Scientist: The target is a DUF3331 domain-containing protein from Burkholderiaceae.

Target sequence: MQTLAPAANGMRITILESSGDRLLVRWVESGKCHFGEQRWRLGIASRSGTCALSGQYIRRGQMVYRPAERPRPPNHTAMIAPEALAQRL

Starting nanobody: DVQLVESGGGVVQPGGSLRLSCVASGYTSNLGVYGWYRQAPGKEREKVAHIITPRYRYYADSAKGRFTISRDESKNTVYLQMNSLRPEDTAAYYCRALNVATDRSYWGQGTLVTVSS

Colleague: All the structures and outcomes here come from computation, and none from experiment.

Scientist: Numbering each chain sequentially, the first step pairs the binder mutations Y56->L in CDR2 and T102->I in CDR3. What do the old residues touch?

Colleague: Y56 rests on target P82 and E83, hydrogen-bonding to E83, while T102 grazes target M1. Predicted affinity is about unchanged, so the starting design remains the incumbent, our best so far. L56 lies against target L42, M63 and P82, and I102 skims M1 and Q2. Hydrophobic contact may make up for the lost hydrogen bond.

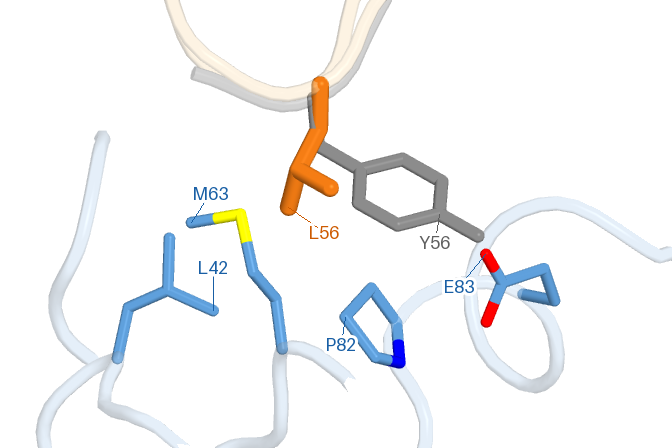
Y56->L beside target L42, M63, P82 and E83, with the old side chain gray, the new one orange and target residues blue. Only one of the repeated predictions is pictured each time, with dashes for its possible hydrogen bonds; the description keeps to bonds found in a majority of the models.

Scientist: What about G32->V in CDR1, where the glycine only brushes target S18?

Colleague: The modelled interaction gets weaker. The variant has no reliable pose, so its contacts are unknown. Glycine may allow a backbone shape or close approach that a branched side chain prevents.

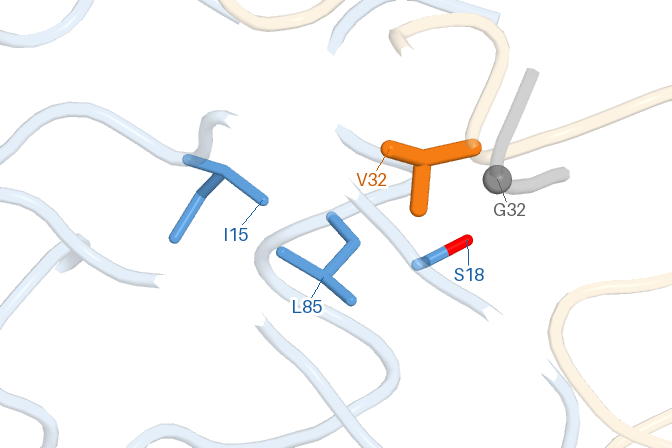
G32->V with target I15, S18 and L85.

Scientist: Also in CDR1, N30 hydrogen-bonds to the backbone of target L16. How does N30->S fare?

Colleague: Predicted binding holds about level, and the incumbent stays. Serine makes the same bond, and binder A101 gains contact with L16. Either small polar side chain seems able to reach this strand.

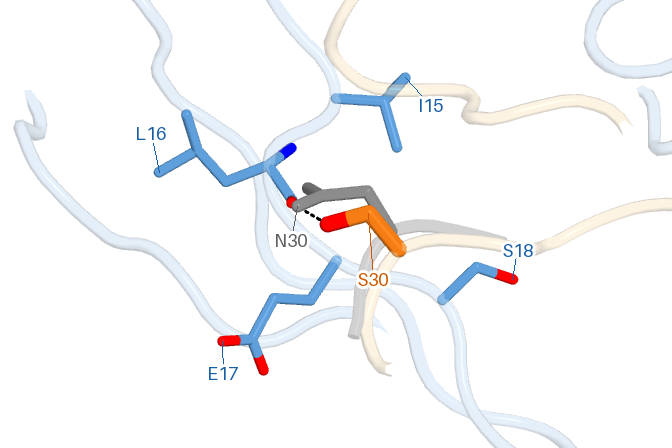
N30->S with target I15, L16, E17 and S18.

Scientist: In CDR3, V100 leans on target I15, and A101 grazes M1 and I15. What happens with V100->G plus A101->G?

Colleague: The pair is predicted to diminish binding, and no dependable pose emerges. Two glycines remove hydrophobic surface and probably loosen the loop, though neither can be blamed individually.

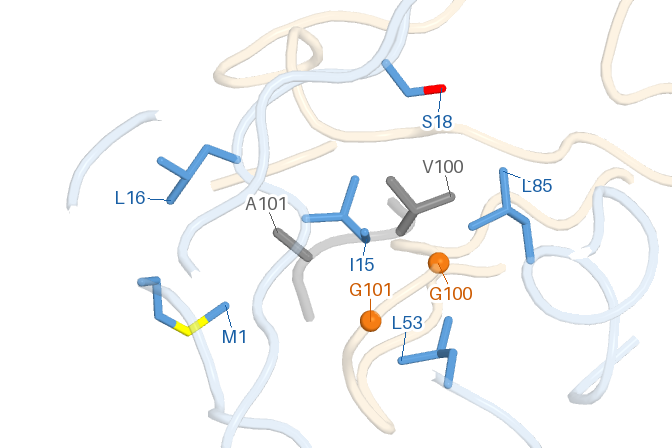
V100->G and A101->G with target residues including M1, I15, L16 and S18.

Scientist: And T102->G alone? That threonine hardly reaches target M1.

Colleague: Predicted affinity falls, and the binder's placement becomes uncertain. So faint a contact doesn't explain the loss. Perhaps a side chain here helps CDR3 hold its shape.

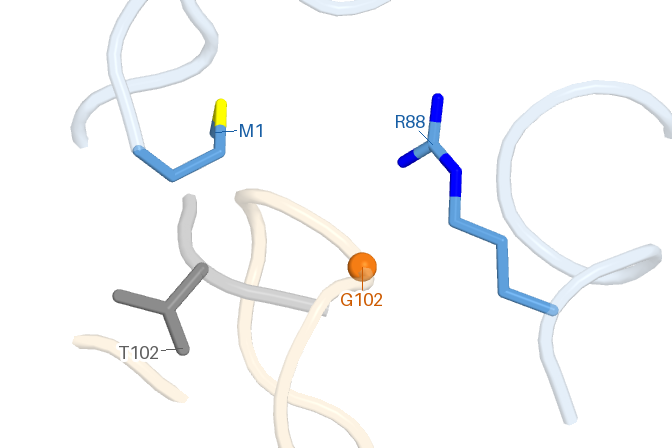
T102->G, laid onto the earlier design's pose, with target M1 and R88.

Scientist: Back to Y56, with its contact to target P82 and hydrogen bond to E83. What does Y56->N do?

Colleague: It is predicted to weaken binding, with no trustworthy pose to inspect. Asparagine can hydrogen-bond but is short and polar. Since the leucine variant holds level, hydrophobic bulk may matter more here.

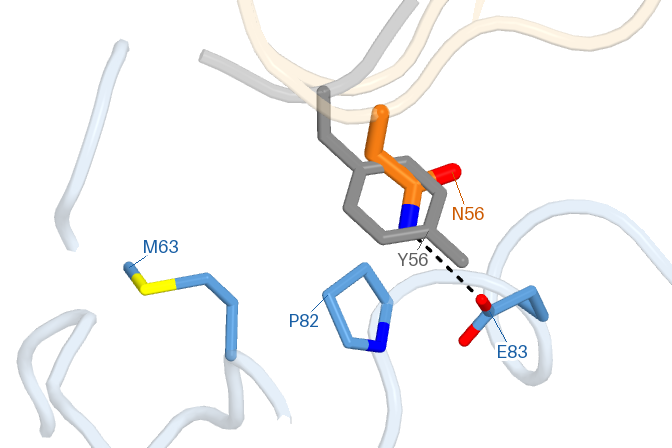
Y56->N with target M63, P82 and E83.

Scientist: Next come R55->I in CDR2 and L98->M in CDR3. R55 forms a salt bridge with target D21 and touches M63, while L98 lies against target R88.

Colleague: Together they make the modelled interaction weaker and leave the pose unresolved. Isoleucine cannot pair with D21's charge, which is a plausible cost, but the more flexible methionine could contribute too.

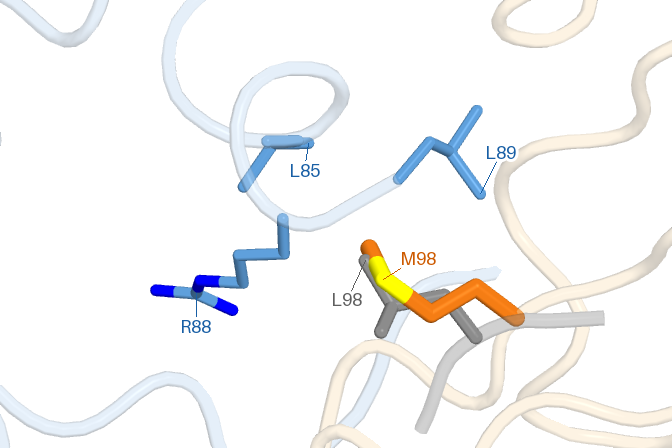
L98->M with target L85, R88 and L89.

Scientist: What about A101->V, at the CDR3 alanine that just brushes target M1 and I15?

Colleague: Predicted affinity rises sharply, and this becomes the incumbent. V101 settles against target L16 and E17, and its backbone hydrogen-bonds to that of Q2. Valine probably fills space along the strand that alanine leaves empty. Elsewhere, binder N30 moves its bond from the L16 backbone to the S18 backbone, H50 gains a bond to target E83, and framework E73 lets go of target S19.

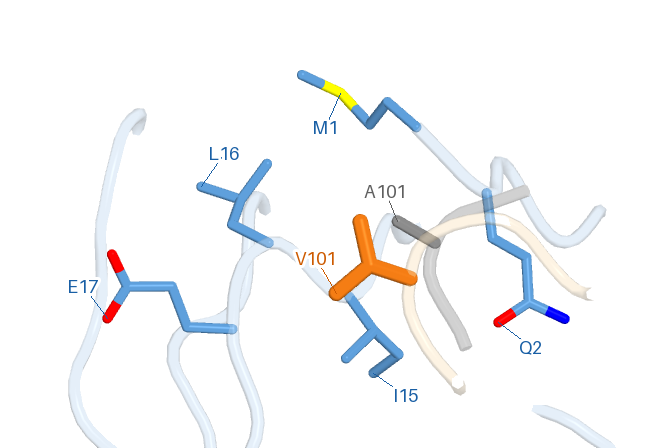
A101->V with target M1, Q2, I15, L16 and E17.

Scientist: With V101 in place, binder Y56 touches target M63, P82 and E83. How does Y56->P do?

Colleague: The modelled interaction gets much weaker. Proline still meets M63 and P82 but not E83. Binder H50 loses its bond to E83, and framework Y37 its bond to the target L89 backbone. Proline's short ring and constrained backbone likely suit CDR2 poorly.

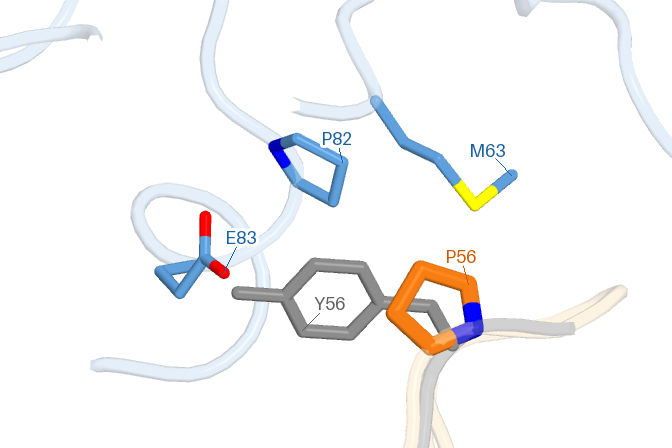
Y56->P with target M63, P82 and E83.

Scientist: Binder G32 still only skims target S18. What follows from G32->F?

Colleague: A steep fall in predicted affinity. The ring finds no lasting contact. Binder N30 and L31 make new contacts along the target strand, but V33 comes away from L85 and A86 on the target helix. As with valine, added bulk may displace CDR1.

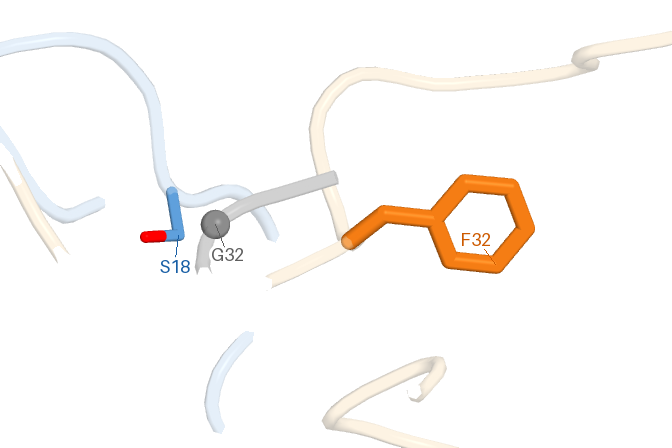
G32->F with target S18.

Scientist: P54 in CDR2 has no stable contact with the target. Does P54->N matter?

Colleague: It is predicted to diminish binding. Asparagine makes no stable contact either. Binder V101 gains target I15 while H50 loses its bond to E83, so any effect is probably indirect, through the loop's shape in this particular design.

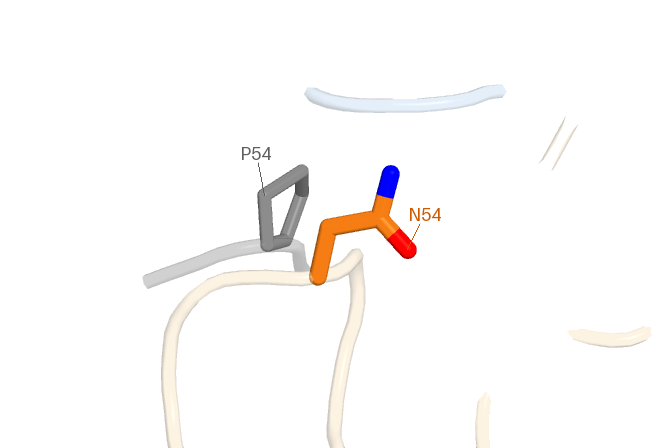
P54->N, with no target residue close enough to be drawn.

Scientist: Now R55->I alone. In this incumbent, the arginine has no consistent partner on the target.

Colleague: The modelled interaction weakens. I55 touches target M63, but binder Y56 loses that same contact, so isoleucine may merely displace its neighbor. It also removes a positive charge that could be useful near target D21.

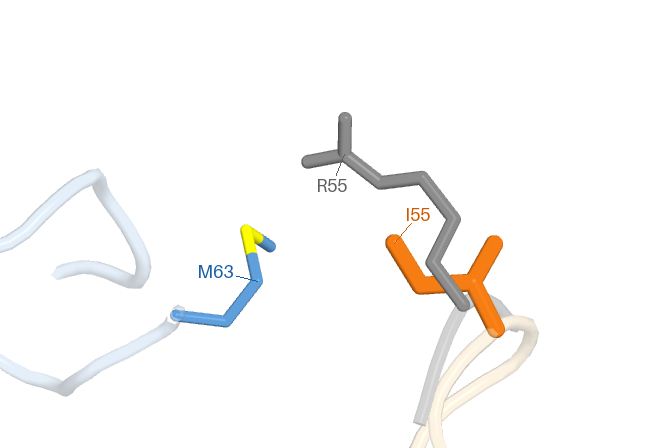
R55->I with target M63.

Scientist: What if G32->F comes with T102->I? The old residues graze target S18 and M1, respectively.

Colleague: Predicted affinity drops. This time F32 nestles against target S18, L23, Y65 and L85, while I102 skims M1 and Q2. Yet binder V33 loses L85, H50 its bond to E83, and K47 its bond to the L89 backbone. The ring seems to gain its contacts at the expense of existing ones.

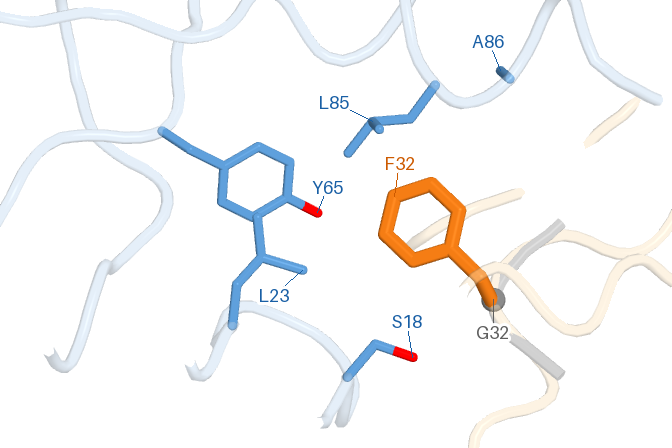
G32->F with target S18, L23, Y65, L85 and A86.

Scientist: Then I52->Y in CDR2 with R96->F in CDR3. I52 sits on target P82, E83 and A86, and R96 on L89.

Colleague: This pair is predicted to weaken binding. Y52 keeps P82 and E83 but not A86, and F96 still meets L89. Binder R55 regains its salt bridge to D21, but V33 loses L85 and L89, and Y37 its bond to L89. One or both rings may be too bulky to let the helix sit close.

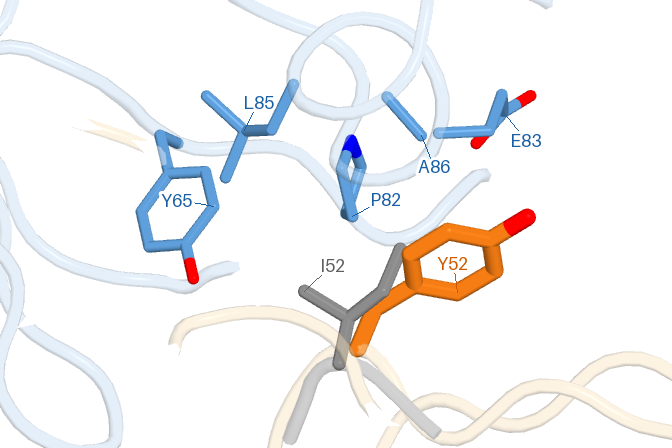
I52->Y with target Y65, P82, E83, L85 and A86.

Scientist: Y58 in CDR2 makes only glancing contact with target E83. What does Y58->R bring?

Colleague: It is predicted to boost binding, and it joins V101 in the incumbent. R58 itself still only grazes E83, though its positive charge may suit that acidic neighbor. The visible gains lie elsewhere in CDR2: T53 touches target D21, R55 forms the salt bridge with it, and Y56 hydrogen-bonds to E83. Binder K47 gives up its bond to L89.

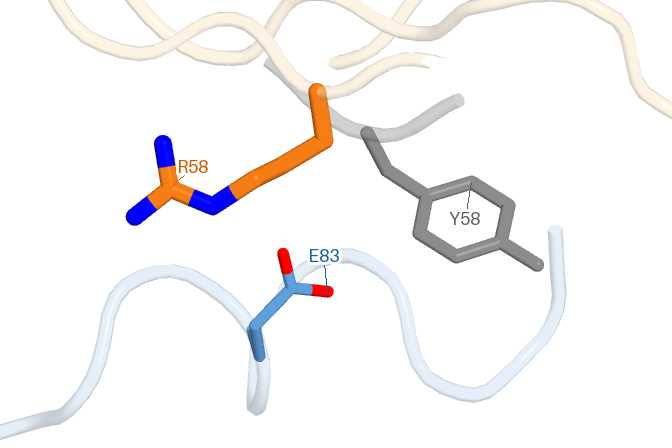
Y58->R with target E83.

Scientist: On this new incumbent, how does G32->F fare, with the glycine still brushing target S18?

Colleague: The modelled interaction gets weaker. F32 has no steady partner, binder V33 again loses target L85, and T53 loses G20. Every phenylalanine variant separates V33 from L85, which suggests that the ring disturbs how CDR1 meets the helix.

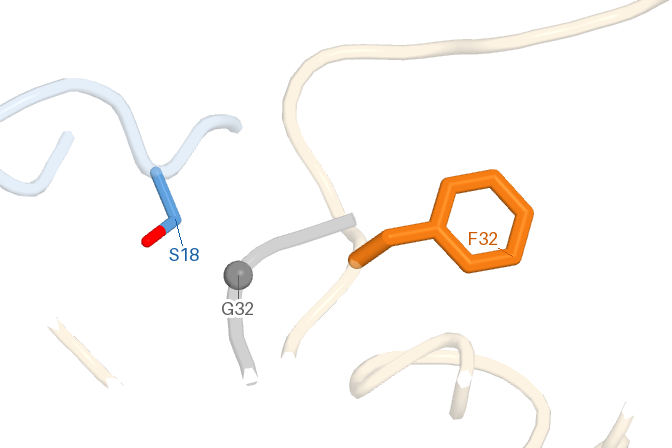
G32->F with target S18.

Scientist: Binder P54 now rests against target G20. What does P54->N do here?

Colleague: Predicted affinity rises, and N54 is carried forward. It has no stable contact itself, but binder H50 gains target A86, R55 gains M63, and R96 bonds to the L89 backbone, while T53 loses L42. The same mutation lowers predicted affinity before R58 arrives, so the value of a more flexible backbone here apparently depends on the rest of CDR2.

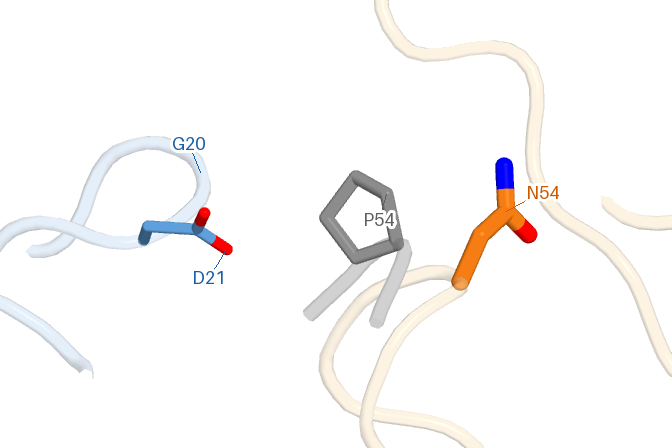
P54->N with target G20 and D21.

Scientist: Next are I52->V and T53->G. Binder I52 touches target P82 and A86, while T53 lies on G20 and D21 and hydrogen-bonds to D21.

Colleague: Together they are predicted to strengthen binding, and both enter the incumbent. V52 meets target Y65 and P82, while G53 only skims G20, D21 and Y65. Binder N54 now lies against G20 and bonds to D21 through its backbone. Smaller residues may let CDR2 fit closer to this target loop, though the credit can't be divided between them.

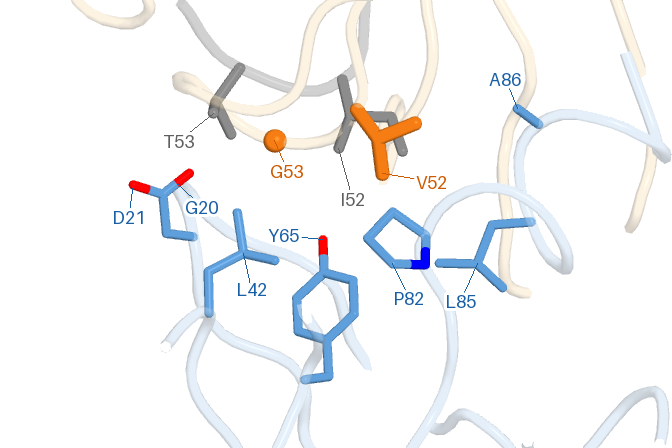
I52->V and T53->G with target G20, D21, L42, Y65, P82, L85 and A86.

Scientist: D103 in CDR3 forms a salt bridge with target R88. What about D103->S?

Colleague: Predicted affinity hardly moves, so the incumbent keeps D103. Serine only brushes target Q2 and R88. Contacts around L89 reshuffle, with binder H50 gaining one and L98 losing one, and V52 reaches L85. The salt bridge may add little, or these shifts may offset its loss.

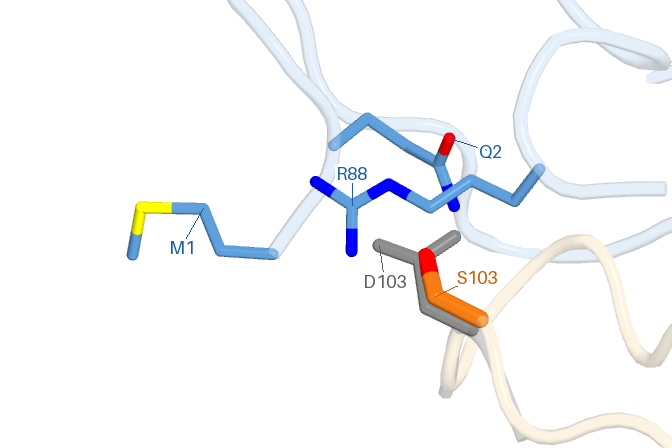
D103->S with target M1, Q2 and R88.

Scientist: Which design comes out best overall?

Colleague: The one carrying I52->V, T53->G, P54->N, Y58->R and A101->V. Its predicted binding is far stronger than the starting design's, and its modelled interface is confident.

Final sequence: DVQLVESGGGVVQPGGSLRLSCVASGYTSNLGVYGWYRQAPGKEREKVAHIVGNRYRRYADSAKGRFTISRDESKNTVYLQMNSLRPEDTAAYYCRALNVVTDRSYWGQGTLVTVSS

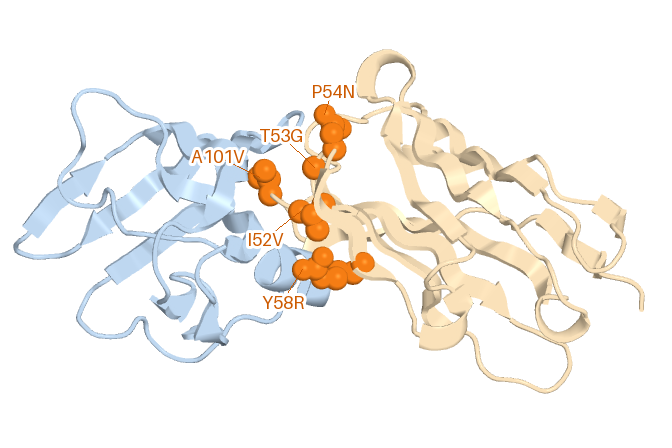
The whole final complex, with the target pale blue, the binder pale orange and side chains that differ from the start as orange spheres.

Scientist: So what does this target want from a binder?

Colleague: The predictions favor covering three neighboring patches. Along the target strand from I15 to S18, they favor a compact hydrophobic side chain at binder 101, where valine gives the largest gain, and a small hydrogen-bonding one at 30.

On the target helix from P82 to R88 and the terminal L89, they favor close packing by binder V33, Y37, V52 and L98, with a large hydrophobic residue at 56. Binder H50 and Y56 hydrogen-bond to E83, with R58 nearby, and R96 bonds to the L89 backbone. The salt bridge from binder D103 to R88 looks dispensable.

At the target's G20 and D21 loop, they favor binder R55 for its charge, supported by small residues at 52 and 53 and, once R58 is present, asparagine at 54.

They disfavor replacing binder G32 with anything bulky, putting glycines at 100 and 101 together or at 102, using asparagine or proline at 56 or isoleucine at 55, and pairing aromatic rings at 52 and 96.